The target is a ricin B lectin domain-containing protein from Aspergillus, possibly just one domain of it.

Target sequence: MAAPLNDFNGPGLYLIQVQHSKKYLDLDDSKKANHTKVQQWGSRKHHEDQKWVVAAAGRDEYLILADKAGTYLTAPEKDREPATGNLTSPTDKHVRWKFVYAEDGAYFIHSVAHPNSVLDVKGISQEDGAPVLVFPLNKQKNQQWKLVPTK

The site spans strand residues R80, D120, L133 and F135 and loops that include G123, I124 and N138 through N142. A 64-residue minibinder meets it mainly through its first helix.

Starting binder: DDDEELDAALEEHIEFSYGDYSIEELEAKMRKLLEGFEDPEERERFARAFRRVIKRIEERRRRR

Backbone model:
């Protein structure tokens, strides 16, 4: 069944807040290195490491780039593994995402590389530093994300 | 229906995340995670899924 259209406020700069813990998608220390850890983390001063450029890439797909590092949120080669930050081709399906409305203003963030899987905070953890996986959809709140505009 | 598939996916995630824990650790983790659920229906559904995983792990460990 077709999901609702992605009706967030369009491409822009966002905080990406997971709904079970209310923590933020966070690139570890905004490192530029490939395979940099992507995690949940509570609010940092000025949301350093937690701002993401969401850019339309065609075919209802989006790129999600760390604002400071300039690298891409990247799905792993294998499903059920962590997402990371990497510099790679913007046409690589591993850096492409789809937003599918969930509930209460939140979205599932589907991997184009792994179509049945979404961004997921491992273990439904409440802890800072918990890794963010690409894991099969189960619709729990640790798979639901609000895109909070920032300027 | 879709609920059975979603429950199985949740159980897989629980086992993926915590399957190496002792039974005592699993029960403690479940209780701690349940504190984060505000909605009673969601909390109960999660508790049932977690308990099914614990039981399955317990049974597998006895058979080895």
């Amino acid at each position: 069944m077709a999901a609702p259209l992605n009706d967030f406020n369009g491409p822009g700069l966002y905080l990406i807040q997971v709904q079970h813990s209310k923590k933020y998608l966070d690139l570890d220390d905004s490192k530029k290195a490939n395979h940099t850890k992507v995690q949940q983390w509570g609010s940092r001063k000025h949301h350093e490491d937690q701002k993401w450029v969401v850019a339309a890439a065609g075919r209802d797909e989006y790129l999600i780039l760390a604002d400071k590092a300039g690298t891409y949120l990247t799905a792993p080669e294998k499903d059920r593994e962590p997402a990371t930050g990497n510099l790679t081709s913007p046409t690589d399906k591993h850096v492409r995402w789809k937003f599918v409305y969930a509930e209460d203003g939140a979205y599932f963030i589907h991997s184009v590389a792994h179509p049945n899987s979404v961004l997921d905070v491992k273990g439904i953890s409440q802890e800072d530093g918990a890794p963010v996986l690409v894991f099969p959809l189960n619709k729990q709140k640790n798979q639901q994300w609000k895109l909070v505009p920032t300027k | 229906d879709d609920d059975e598939e979603l429950d199985a996916a949740l159980e897989e995630h629980i086992e993926f995340s915590y399957g190496d824990y002792s039974i005592e650790e699993l029960e403690a983790k479940m209780r701690k995670l349940l504190e984060g659920f505000e909605d009673p229906e969601e909390r109960e559904r999660f508790a049932r899924a977690f308990r099914r995983v614990i039981k399955r792990i317990e049974e597998r460990r006895r058979r080895r």

All structures and binding changes here come from computer predictions rather than measurements.

Problem: If we swap in E12S, does the binder hold onto the target any differently?

Solution: Yes, its predicted hold is far weaker. In helix 1, E12 forms a salt bridge with target R80 and rests against F135. The mutant cannot be placed reliably, probably because short, neutral serine cannot replace that bridge.

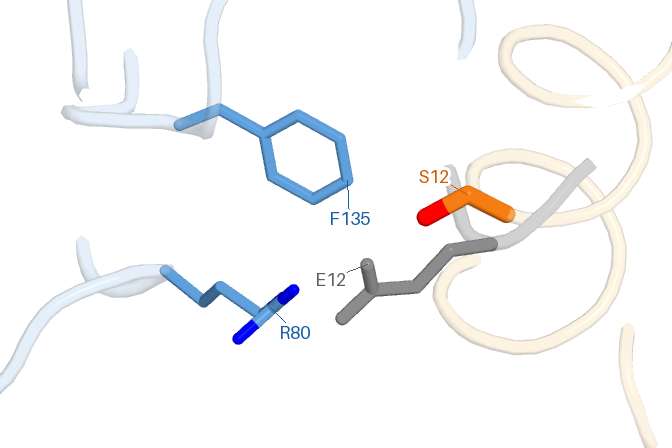
E12S beside target R80 and F135, with the old side chain gray, the new one orange and target residues blue. Each close-up shows one of several predicted models, with close polar atoms joined by dashes; the discussion ignores those that don't recur across predictions.

Problem: Does L6M tend to improve or spoil binding?

Solution: It improves predicted binding and is kept. Both side chains lie against target N138 and K139, so the contacts do not explain the gain; flexible methionine may fit more comfortably.

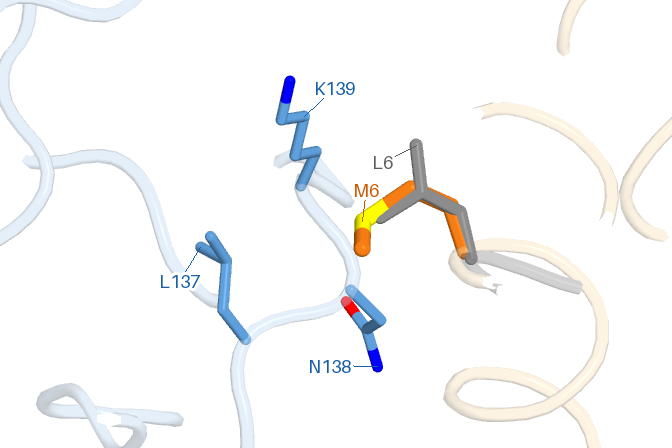
L6M beside target L137, N138 and K139.

Problem: Does H13E give better affinity than the best design so far?

Solution: No, predicted affinity is about equal, so H13 stays. Glutamate trades a hydrogen bond to target D120 for a like-charge encounter, but adds hydrogen bonds to target N138 and N142. These effects may cancel.

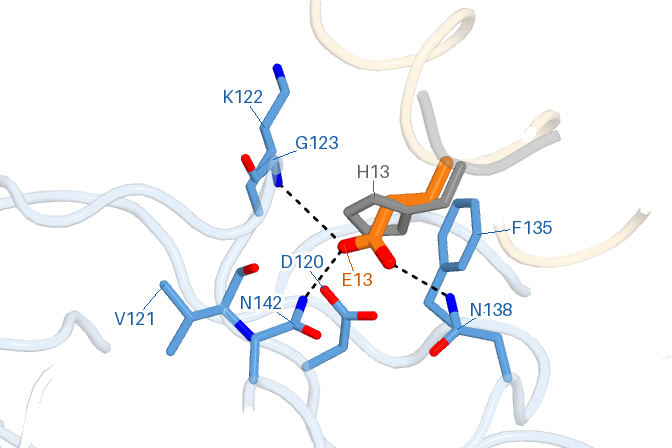
H13E among target D120, G123, F135, N138 and N142.

Problem: Does F46V change the binder's hold?

Solution: Yes, the modelled hold is far weaker. Valine in helix 3 still touches target I124, as binder F37 now does, but E42 loses its salt bridge to target K141 and E12 leaves target F135. Removing the ring may shift how the binder sits.

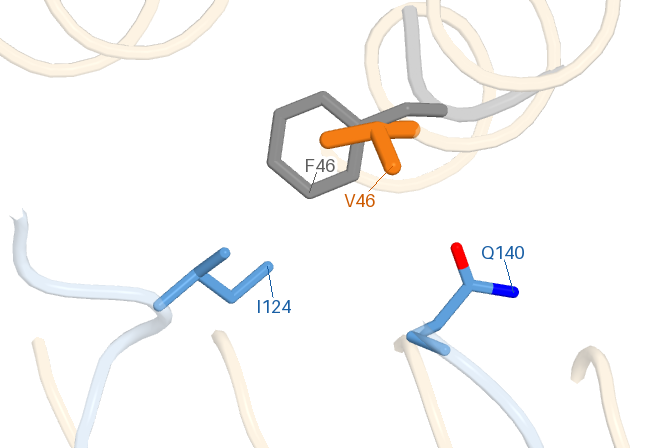
F46V beside target I124 and Q140.

Problem: Does E58L help or harm binding?

Solution: It harms predicted binding. Neither residue at this helix 3 position keeps contact with the target, so the interface offers no explanation.

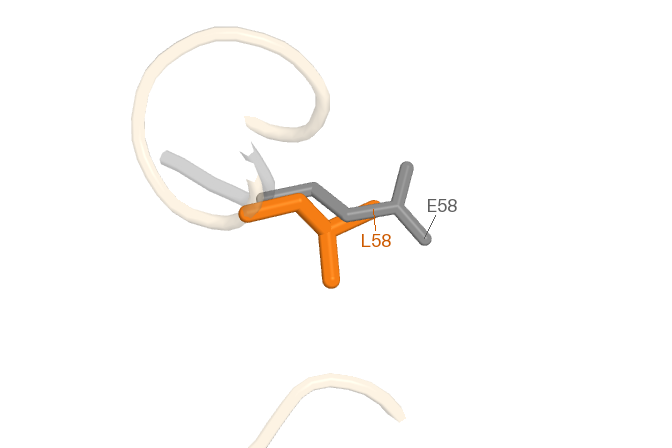
E58L, with no target residue close enough to draw.

Problem: Do M6I, A9T, S17N and F37L together raise affinity?

Solution: No, predicted affinity is far poorer, with no dependable pose. Beforehand, M6 and A9 touch target N138, S17 hydrogen-bonds to the backbone of target G123, and F37 grazes target Q140. This mutant alone cannot assign blame.

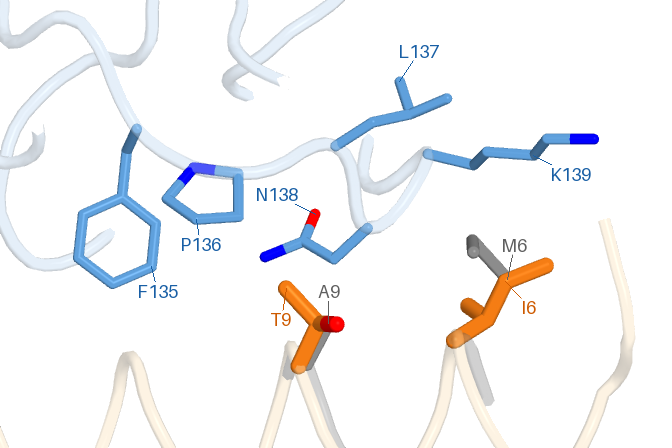
A9T and M6I along target F135 through K139.

Problem: With F37L alone, does the binder hold on any differently?

Solution: Yes, its predicted hold is far weaker, and its placement is again uncertain. This mutation could therefore account for the previous loss. The loop residue's light contact with target Q140 explains little; its ring may support the binder's own shape.

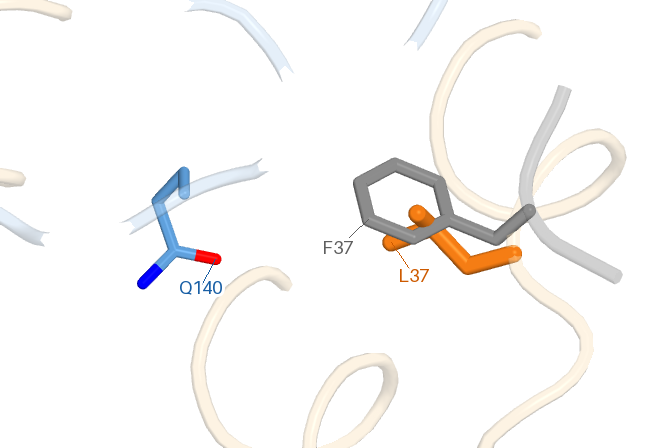
F37L beside target Q140.

Problem: Does F16W tend to improve or spoil binding?

Solution: It seems to do neither in the model, so F16 stays. Phenylalanine in helix 1 rests on target R80, L133 and F135. Tryptophan adds a hydrogen bond to the R80 backbone but loses L133, plausibly an even trade.

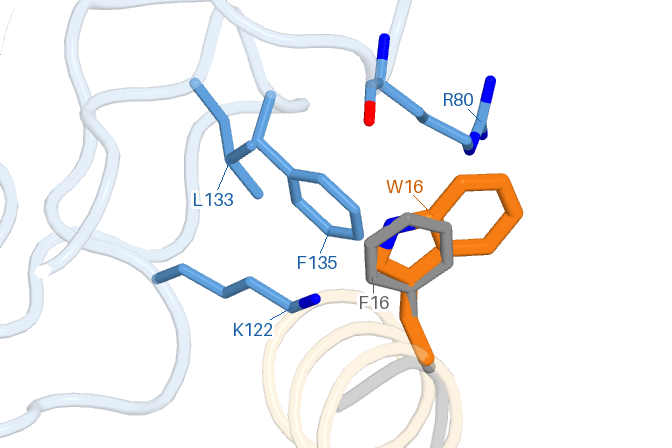
F16W among target R80, K122, L133 and F135.

Problem: Do E4P, M6A, E11Q and E42D give better affinity than the best design so far?

Solution: Yes, predicted affinity is better, and all four carry forward. Positions 4 and 11 make no lasting target contact. A6 still meets target N138 and K139, and D42 keeps the bridge to target K141, near the like-charged E103. Elsewhere, D3 gains a salt bridge to target K139, A9 reaches target P136, and L10 reaches target N138. The start of helix 1 may settle closer, though no single mutation can take credit.

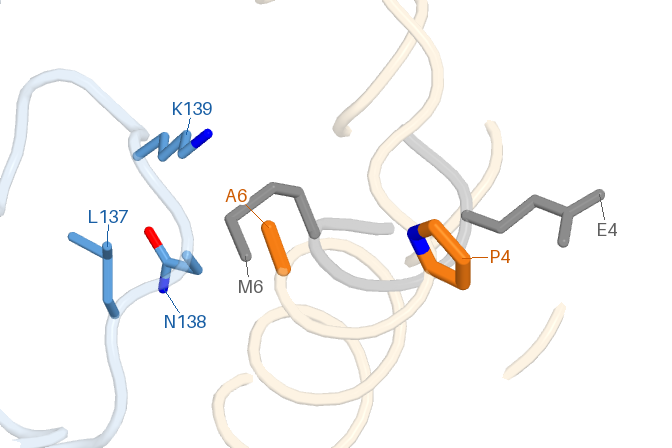
M6A and E4P with target L137, N138 and K139.

Problem: If we put F37L into this new design, does its hold change?

Solution: Yes, the computed hold is far weaker. F37 now lies against target I124, whereas leucine makes no stable contact, and S17 also leaves target K122. The ring apparently supplies reach that leucine lacks.

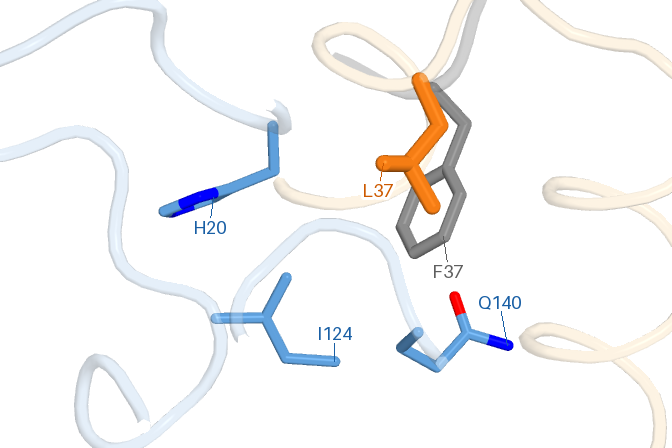
F37L with target H20, I124 and Q140.

Problem: Does F16Y improve or spoil binding?

Solution: It improves predicted binding and joins the best design so far. Tyrosine keeps the packing against target K122, L133 and F135 while adding a hydrogen bond to the R80 backbone. Binder H13 also gains packing against target G123. Unlike tryptophan earlier, tyrosine makes its bond without giving up L133, which may explain the difference.

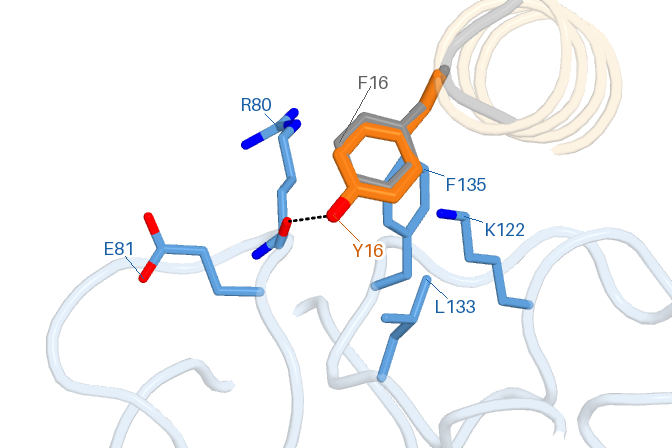
F16Y among target R80, E81, K122, L133 and F135.

Problem: Do A9I, L10F, F37M and F46N raise affinity?

Solution: No, predicted affinity is far poorer. The larger I9 and F10 reach target L137 and I124 respectively, but M37 and N46 only brush the target, where both phenylalanines had pressed against I124. Losing those rings is a plausible cause, although the mutations are not separated here.

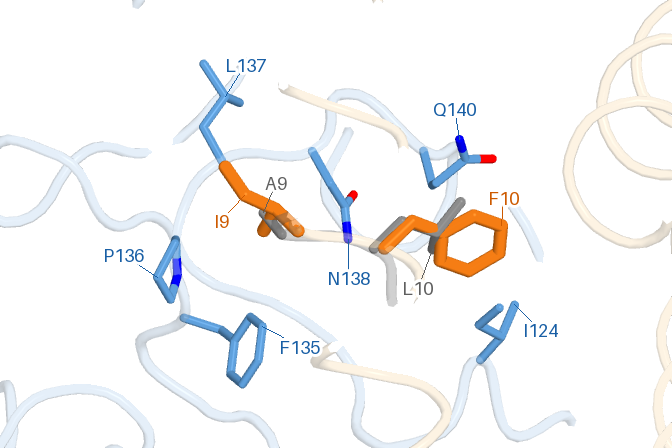
A9I and L10F near target I124, P136, L137, N138 and Q140.

Problem: With E5M, E12A, L33V and F46Y, does the binder hold on differently?

Solution: Yes, the modelled hold is far weaker. V33 meets target I124, Y46 adds a hydrogen bond to the backbone of target K141, and M5 has no persistent contact. However, A12 cannot bridge to target R80, F37 leaves target I124, and D39 loses its bridge to target K141. These losses may outweigh the gains.

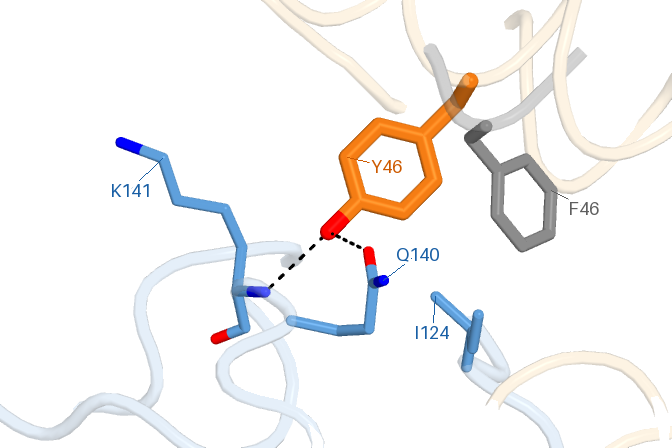
F46Y beside target I124, Q140 and K141, with the old binder laid onto the new pose.

Problem: Does H13E help or harm binding now that Y16 is present?

Solution: Neither, by prediction, and H13 stays. Glutamate preserves contact with target F135 and the hydrogen bond to the G123 backbone. Its bonds to target N138 and N142 may again offset repulsion from D120.

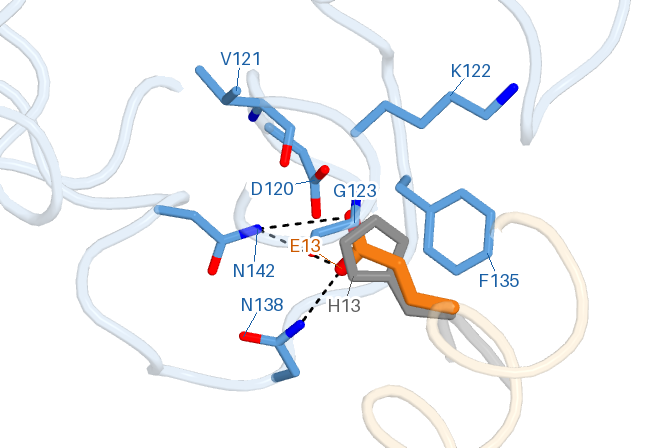
H13E among target D120, G123, F135, N138 and N142.

Problem: Does E5A give better affinity than the best design so far?

Solution: No, expected affinity is about equal, so E5 remains. Both residues only skim target L137 from helix 1, suggesting little is at stake here.

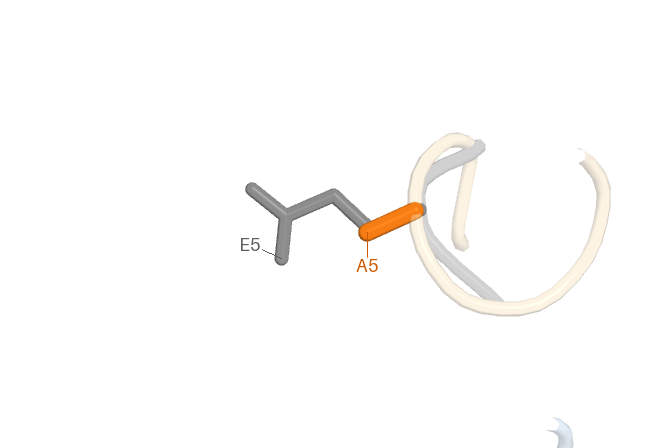
E5A, with no target residue close enough to draw.

Problem: If we swap in D3E, L10Q, E12F and G36Y, does the hold change?

Solution: Yes, the predicted hold is far weaker, and no trustworthy pose emerges. Beforehand, D3 and E12 bridge to target K139 and R80, L10 lies against target N138 and Q140, and G36 grazes target H20 and Q126. Losing the charge at 12 is a suspect, given E12S, but the other mutations may contribute.

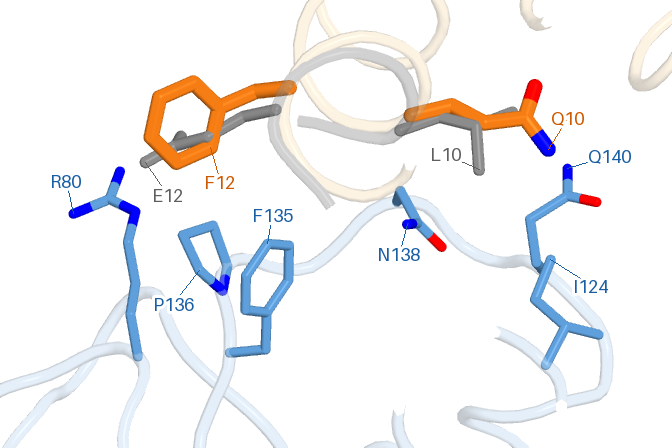
L10Q and E12F near target R80, F135, N138 and Q140.

Problem: Does Y18P tend to improve or spoil binding?

Solution: It badly spoils predicted binding, leaving the pose unresolved. Y18 rests against target G123 and hydrogen-bonds to its backbone. Proline has neither an aromatic ring nor a hydrogen-bond donor, and may also distort helix 1.

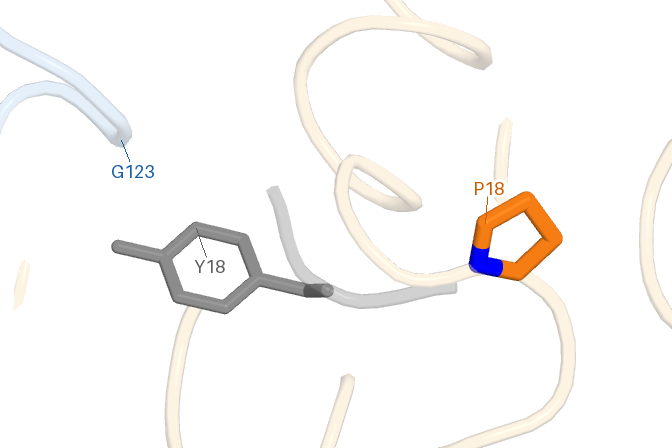
Y18P beside target G123, with the mutant laid onto the earlier design's pose.

The best design overall carries E4P, L6A, E11Q, F16Y and E42D, and is predicted to bind far better than the start.

Final binder: DDDPEADAALQEHIEYSYGDYSIEELEAKMRKLLEGFEDPEDRERFARAFRRVIKRIEERRRRR

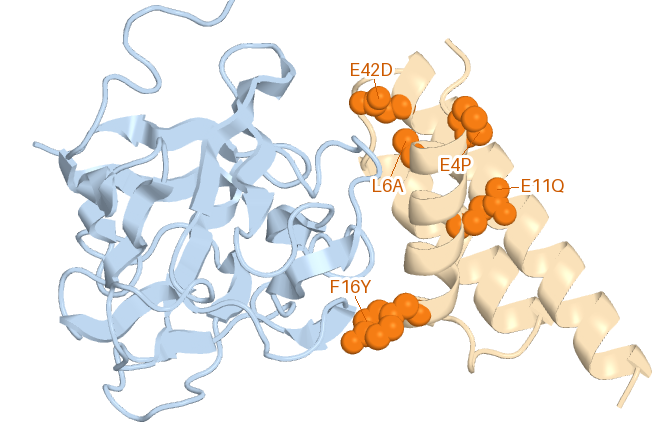
The final complex, with the target pale blue, the binder pale orange and side chains that differ from the start as orange spheres.

The predictions favor a first helix with glutamate at 12 to pair with target R80, and tyrosine at 16 to cover target L133 and F135 while bonding to the R80 backbone. Binder H13, S17 and Y18 hydrogen-bond to the backbone of target G123, with glutamate tolerated at 13. Nonpolar residues at 6, 9 and 10 fit around target N138, phenylalanines at 37 and 46 meet target I124, and acidic residues at 3, 38, 39 and 42 pair with target lysines.

They disfavor removing the charge at 12, replacing the rings at 37 or 46 with smaller side chains, and placing proline at 18. Even away from the interface, leucine at 58 carries a predicted cost.